The target is an HTH OST-type domain-containing protein from Actinomycetes.

Target sequence, possibly a single domain: MTVEIEGVTEPAMFRDLAKALDALWVSLRALPLGSYQYEAYKDFFGPDAAERVAEFLERDGRLDLSFSMSGRSHLVRVHRAKKAAA

Starting antibody Fv, with the heavy and light chains each numbered sequentially: VH: EVQLLESGGGLVQPGGSLRLSCAASGFTFDDYEMSWVRQAPGKGLEWVSSISGDGSSTYYADSVKGRFTISRDNSKNTLYLQMNSLRAEDTAVYYCARFELDEGFGSIFMDVWGQGTTVTVSS VL: QAVLTQPASLSASPGASASLTCTLRSGIIVILIMIYWYQQKPGSPPQYLLRYFSDSYKQQGSGVPSRFSGSKDASANAGILLISGLQSEDEADYYCMIAYSSSYVFGGGTKLTVL

Here is the predicted structure of the unmutated complex.
Amino acid sequence: MTVEIEGVTEPAMFRDLAKALDALWVSLRALPLGSYQYEAYKDFFGPDAAERVAEFLERDGRLDLSFSMSGRSHLVRVHRAKKAAA
Amino acid sequence: EVQLLESGGGLVQPGGSLRLSCAASGFTFDDYEMSWVRQAPGKGLEWVSSISGDGSSTYYADSVKGRFTISRDNSKNTLYLQMNSLRAEDTAVYYCARFELDEGFGSIFMDVWGQGTTVTVSS
Amino acid sequence: QAVLTQPASLSASPGASASLTCTLRSGIIVILIMIYWYQQKPGSPPQYLLRYFSDSYKQQGSGVPSRFSGSKDASANAGILLISGLQSEDEADYYCMIAYSSSYVFGGGTKLTVL
Repeated sequence: MTVEIEGVTEPAMFRDLAKALDALWVSLRALPLGSYQYEAYKDFFGPDAAERVAEFLERDGRLDLSFSMSGRSHLVRVHRAKKAAA
Repeated sequence: EVQLLESGGGLVQPGGSLRLSCAASGFTFDDYEMSWVRQAPGKGLEWVSSISGDGSSTYYADSVKGRFTISRDNSKNTLYLQMNSLRAEDTAVYYCARFELDEGFGSIFMDVWGQGTTVTVSS
Repeated sequence: QAVLTQPASLSASPGASASLTCTLRSGIIVILIMIYWYQQKPGSPPQYLLRYFSDSYKQQGSGVPSRFSGSKDASANAGILLISGLQSEDEADYYCMIAYSSSYVFGGGTKLTVL
């Protein structure tokens, strides 16, 4: 499954959903999320994360992760890559 | 005791302008992000705009972007909303609200609200 | 697609419990997001009630009775406001709210009638 991740960093394309989620978790865990948010995301990106997210992407086409830090909400989106026109 | 008091509401024609004010007391005003939330008659709550404590960052709902300007004067403990190009859909009670920091989570939420000021846009 | 969906109305008897739901749009994960609850009585501004992230991180608003509590139903992708031991003064509109995409989004509100 080819996916695109956009939000905190430059948009990036991944052909492997598990690698995409690993890269995303590396980026998110580096942020000052606070312990409760960090633990929730750690659990979400734990074992079988790719299978869980694949179900969301098959059903809804995207996953919106809205998280808070430093008094602001931030949005990261994971979605299936759109077919190229032509 | 924390108090927020809105003023400046009234009746205005479509395309007109109004400036709302919110006088704050009982807390260190410039430490807090502030917001405007509106409620159309018989409808629910809609966040309109917010502004950081020092005034350096402003945020707007898509429905008002480009027409409304939030500002603050920390020397007067006052929040403002300049509303231009008013439409019938802008008819609502406008509430001033203070954000409190949720330090354990890194988010903010509206903990104190004023009594509201009514804006009616009618031809 | 509305970001938050609440039933428009709910009725319950005095002394009973009411369970008010706040369903997040598909693609937003309820277990990863803080849900805030507000009460509004007719002619009055909203008042902050409580917030719920998890059983380990939740907070009751100042002066809010303990019969108000928050929870989540992960399978329904919903936050829940539970009001037990209903009293006539609990008759009000109830709004959920989340921080989302640099904005603050309210549900449409539920009118609770205590009969």

Every structure and binding effect described here is computed, and none is measured.

Q: Heavy Y59 hydrogen-bonds to target R72 and rests against it. Light Y100 hydrogen-bonds to target D64 and lies over S66 and L75. What do heavy Y59W and light Y100I do to the predicted strength of the complex?

A: Nothing notable, so the starting design remains the parent. Both new side chains keep the packing but give up the hydrogen bonds, while light S101 and S102 gain backbone bonds to target S73. The tyrosine hydroxyls may be dispensable, or the new bonds may compensate.

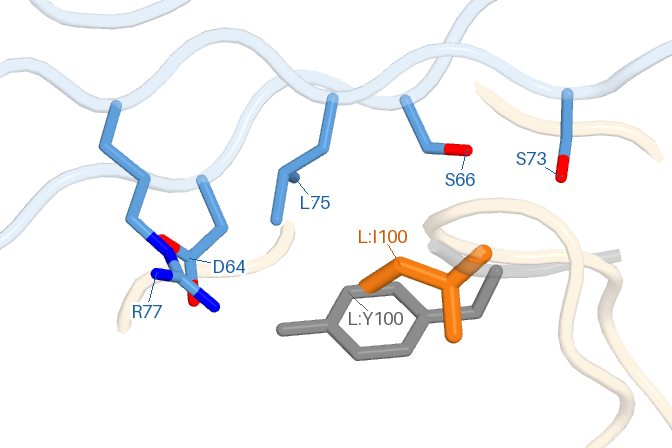
Light Y100I beside target D64, S66 and L75, with the old side chain gray, the new one orange and target residues blue. Only one of the repeated predictions is pictured each time, with dashes for its possible hydrogen bonds; the discussion ignores those that don't recur across predictions.

Q: Next to light Y100 in CDR-L3, light S101 only grazes target S66, S73 and L75. Is light Y100F with light S101A expected to enhance or reduce affinity?

A: It is expected to enhance it, and both changes carry forward. F100 packs against target D64, S66 and L75, and A101 settles onto L75. Removing the hydroxyls probably suits the nonpolar surface around that leucine.

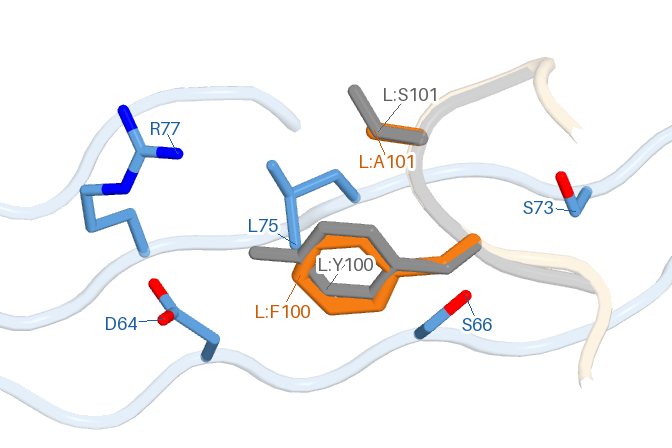
Light Y100F and S101A near target D64, S66, S73 and L75.

Q: Light S26 hydrogen-bonds to target D60, and light F53 covers the target helix at Y36, Q37 and A40. Is predicted binding preserved, improved or reduced following light S26N and F53A?

A: Greatly reduced, and the variant cannot be placed reliably on the target. Alanine presumably leaves the helix uncovered, although asparagine may also fit poorly beside D60.

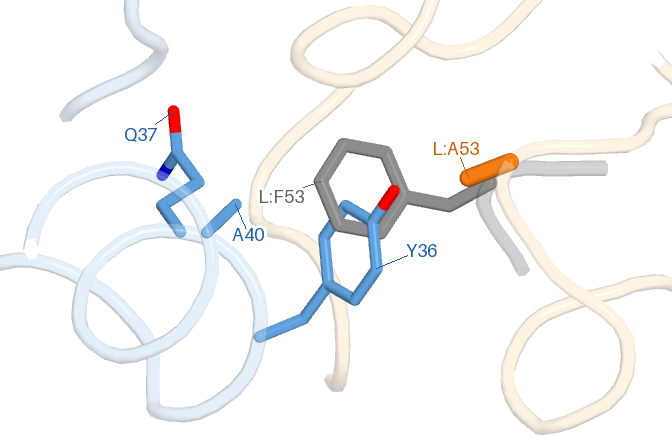
Light F53A with target Y36, Q37 and A40.

Q: Light I29 nestles among target F44, F56 and L63, and the backbone of light A99 bonds to target S66. Does a variant with light I29F and A99L gain or lose affinity compared with the parent?

A: It is predicted to lose a great deal. No dependable bound structure emerges. Both changes add bulk, which may prise apart surfaces that already fit closely.

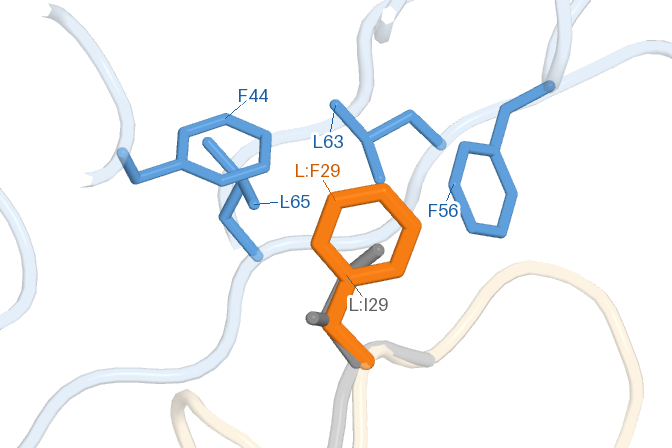
Light I29F among target F44, F56, L63 and L65.

Q: Heavy Y59 leans on target R72. Heavy F105 contacts target Q37 and S68, with a backbone bond to Q37. Is the variant with heavy Y59Q and F105N predicted to be the better binder?

A: No, it is predicted to be comparable, and the parent stays. Q59 still meets R72, while N105 shifts to target Y36. Elsewhere, heavy S57 gains a hydrogen bond to R72, but bonds to target G71 and D60 disappear. The gains and losses may roughly cancel.

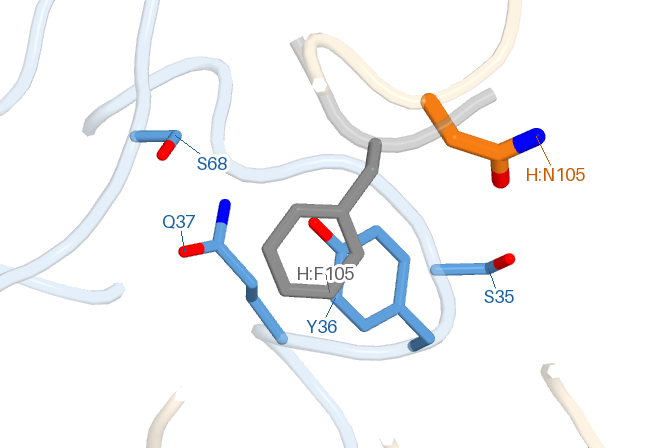
Heavy F105N near target Y36, Q37 and S68.

Q: Heavy I108 touches target G71, and light F100 lies across target D64, S66 and L75. What do heavy I108L and light F100Y do to the modelled strength of the complex?

A: Very little, and neither is kept. Leucine covers G71 as isoleucine does. Tyrosine restores the bond to D64, while light S26 loses its bond to target D60. The hydroxyl may bring little net benefit because bonding to aspartate means giving up water.

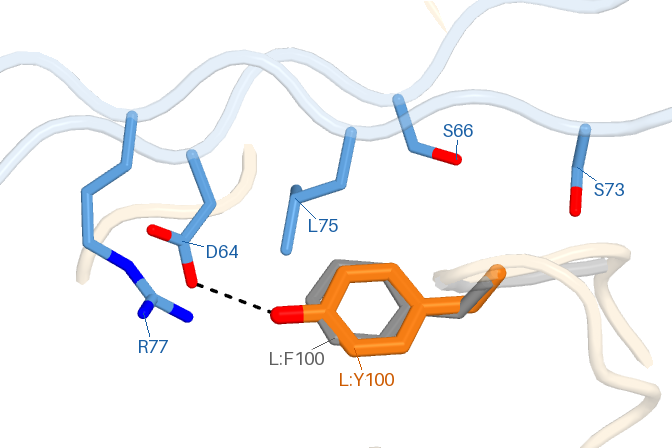
Light F100Y beside target D64, S66 and L75.

Q: Heavy S107 in CDR-H3 just brushes target S68 and G71, while the light F100 ring spans target D64, S66 and L75. Are heavy S107Y and light F100M expected to be affinity-enhancing or affinity-reducing?

A: They are expected to be strongly reducing. With no trustworthy placement, the cause is uncertain. Tyrosine may crowd the target loop around G71, and flexible methionine may be a poor substitute for a flat ring.

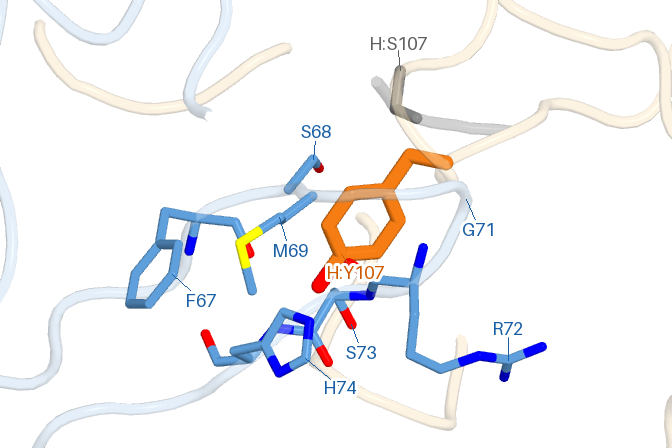
Heavy S107Y, laid onto the parent's pose, with target residues F67 through H74.

Q: Heavy E33 forms a salt bridge with target R72, and light Y57 rests on target Y36. Is modelled binding preserved, improved or reduced after heavy E33K and light Y57I?

A: Sharply reduced, leaving no convincing bound arrangement. Lysine would put a positive charge against arginine, a likely source of repulsion. Losing the aromatic partner of Y36 could contribute too.

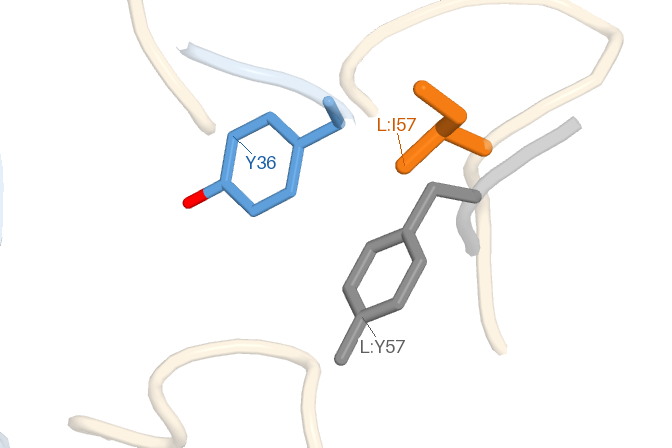
Light Y57I next to target Y36.

Q: Heavy I108 sits against target G71, and light A101 against target L75. Does a variant with heavy I108L and light A101S gain or lose affinity?

A: Neither; predicted affinity is conserved and the parent stands. Both replacements keep those contacts, though light S26 loses its bond to target D60 and light I29 leaves target F44. Alongside I108L, then, either earlier CDR-L3 change can be undone at little cost, so neither can claim that gain alone.

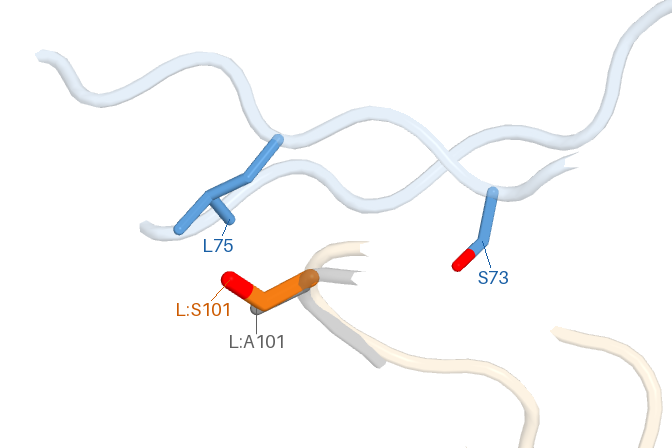
Light A101S with target S73 and L75.

Q: In CDR-L1, light S26 bonds to target D60, and light G27 pairs backbone to backbone with target D64. Is the variant with light S26Y and G27K predicted to bind better?

A: No, far worse, and its position on the target is unresolved. Lysine might seem suited to these acidic neighbours, but backbone pairing needs a close approach. Large side chains may prevent that, or the loop may need glycine's flexibility.

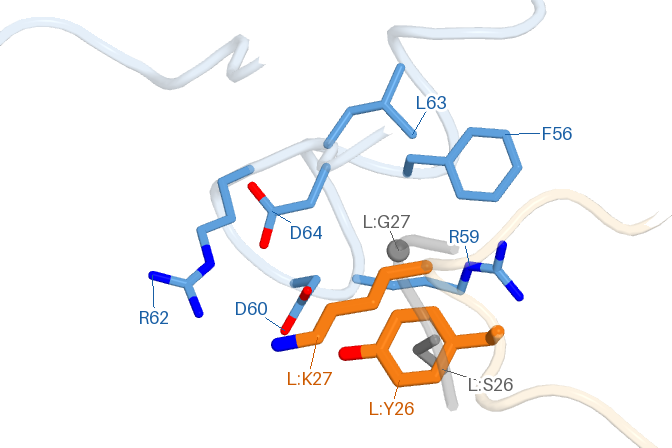
Light S26Y and G27K near target R59, D60, R62 and D64.

Q: Light S26 offers its hydroxyl to target D60, and light S102 bonds to target S73 through both side chain and backbone. What do light S26A and S102G do to the computed strength of the complex?

A: They strengthen it, making this variant the parent. A26 still touches D60, and G102 pairs with the backbone of S73. The backbones of light F100 and A101 now bond to S73 too, and A101 also reaches target S66, although light I29 slips off target F44. Glycine plausibly lets CDR-L3 lie closer along the target strand.

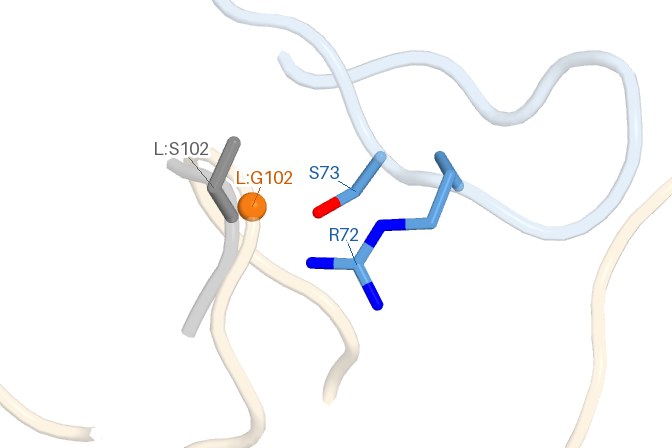
Light S102G beside target R72 and S73.

Q: Light L32 fits against target A40, Y41 and F44, and light Y57 against target Y36. Should we expect light L32W and Y57I to enhance or reduce affinity?

A: We should expect a large reduction. The complex has no reliable geometry, and tryptophan may simply be too big for this spot. Y57I has now appeared in two badly weakened variants, but never alone, so its share is unknown.

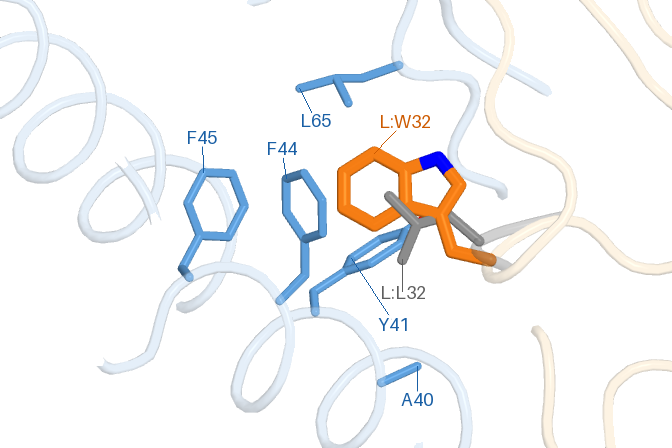
Light L32W with target A40, Y41, F44 and L65.

Q: Heavy S107 skims target S68. Light F100 covers target D64, S66 and L75, with its backbone bonded to S73. Do heavy S107L and light F100T preserve, improve or reduce predicted binding?

A: They reduce it severely. L107 reaches target S68, R72 and S73, but heavy F105 loses S68. T100 hydrogen-bonds to S66 yet gives up the ring's packing, and light A101 loses its bond to S66. The new contacts apparently cannot replace the original fit.

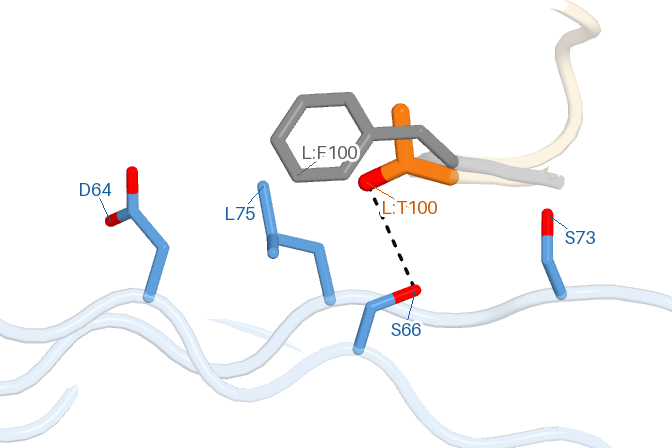
Light F100T near target D64, S66, S73 and L75.

Q: Light I29 now contacts target F56 and L63. Light A101 touches target L75 and makes backbone bonds to S66 and S73. Is affinity gained or lost with light I29F and A101V?

A: Much of the predicted affinity is lost, and no credible binding mode remains. Both variants containing I29F fare this way, suggesting limited room there, although each also enlarges a CDR-L3 alanine.

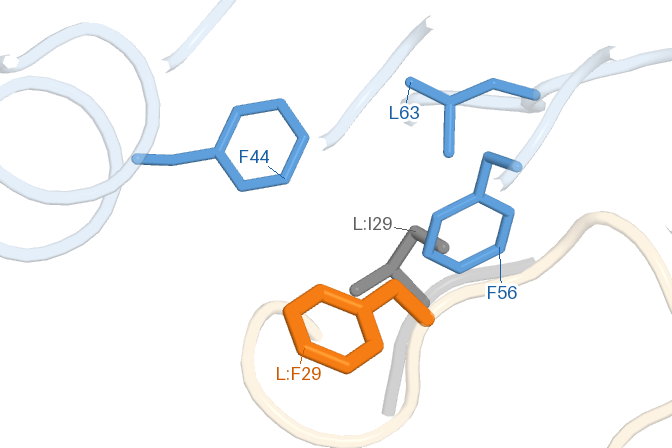
Light I29F beside target F44, F56 and L63.

Q: Light L32 meets target A40, Y41 and F44, while light I33 hardly reaches target S66. Do light L32F and I33N make a better predicted binder?

A: No, a worse one. F32 keeps the helix contacts and adds target L65, light I29 regains F44, and N33 stays marginal. However, light A99 and A101 lose their backbone bonds to S66. Extra packing in one loop may come at the expense of its neighbour's alignment.

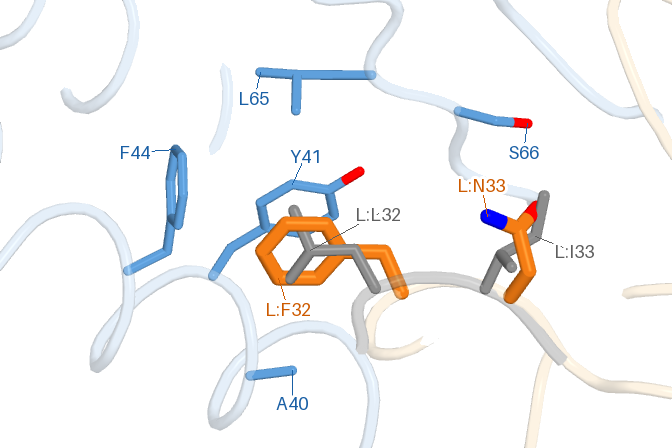
Light L32F and I33N with target A40, Y41, F44, L65 and S66.

Q: Light A26 rests on target D60, and light L32 on target A40, Y41 and F44. What do light A26R and L32T do to the predicted strength of the complex?

A: They weaken it greatly. R26 makes a salt bridge with D60 but also approaches the positive target R59. T32 retains only Y41, light I29 shifts its packing, and light A99 and A101 again lose target S66. The salt bridge probably cannot offset the nearby repulsion and poorer hydrophobic fit.

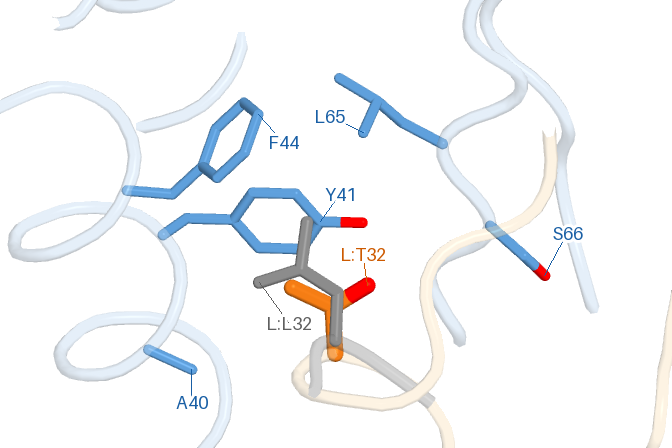
Light L32T near target A40, Y41 and F44.

Q: Light F100 lies on target D64, S66 and L75, and light G102 pairs with the backbone of target S73. Are the reversions light F100Y and G102S expected to enhance or reduce affinity?

A: They are expected to reduce it. Y100 bonds to D64 and S102 to S73, but light A101 loses its backbone bonds to S66 and S73. Since F100Y is tolerated in an earlier variant, losing glycine is the likelier cause, though this pair does not isolate it.

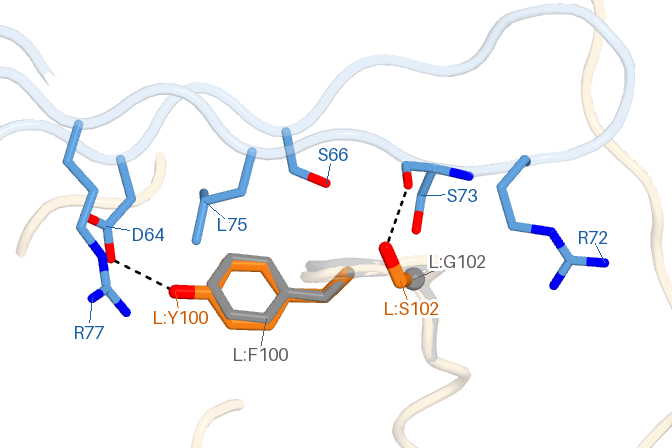
Light F100Y and G102S with target D64, S66, S73 and L75.

Q: In CDR-H3, heavy L101 has no consistent contact with the target, and heavy S107 only grazes target S68. Is computed binding preserved, improved or reduced following heavy L101Y and S107G?

A: Improved, and both changes are kept. Y101 lies against target G71, while G107 stays at the fringe of S68 and G71. A target glycine leaves its backbone exposed, which may suit a flat ring, and removing the serine side chain may help the binder's loop settle.

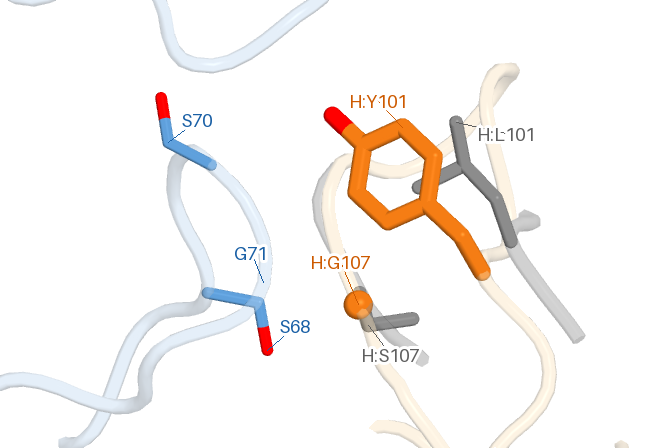
Heavy L101Y and S107G near target S68, S70 and G71.

This variant is the best overall, carrying heavy L101Y and S107G with light S26A, Y100F, S101A and S102G. It is predicted to bind far better than the starting design, with moderate confidence in the modelled interface.

Final sequence: VH: EVQLLESGGGLVQPGGSLRLSCAASGFTFDDYEMSWVRQAPGKGLEWVSSISGDGSSTYYADSVKGRFTISRDNSKNTLYLQMNSLRAEDTAVYYCARFEYDEGFGGIFMDVWGQGTTVTVSS VL: QAVLTQPASLSASPGASASLTCTLRAGIIVILIMIYWYQQKPGSPPQYLLRYFSDSYKQQGSGVPSRFSGSKDASANAGILLISGLQSEDEADYYCMIAFAGSYVFGGGTKLTVL

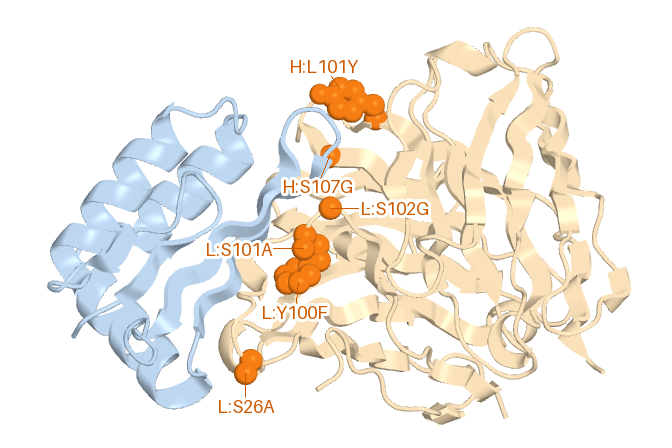
The whole final complex, with the target pale blue, the binder pale orange and side chains that differ from the start as orange spheres.

So what does this target want? On its hydrophobic patch, the predictions favor medium aliphatic side chains: light I29 against target F44, F56 and L63, and light L32 against target A40, Y41 and F44. They also favor keeping the aromatic light F53 and Y57 around target Y36.

Along the target's strands, they favor small residues that allow backbone hydrogen bonds. Light A26 and G27 serve by target D60 and D64, and light A99, A101 and G102 by target S66 and S73, with a ring at light 100 covering L75. At the target's G71 loop, the favored combination is heavy Y101, glycines at heavy 106 and 107, and isoleucine or leucine at heavy 108. Opposite charges complete the interface, pairing heavy E33 with target R72 and light R25 with target D64, while heavy 59 and 105 appear more forgiving.

Because the changes come in pairs, the warnings about single positions are inferences. The predictions argue against adding bulk at the small or snug positions, shrinking light L32, removing the CDR-L2 rings, placing a positive charge opposite target R72, and trading the backbone bonds of CDR-L3 for extra side-chain contacts.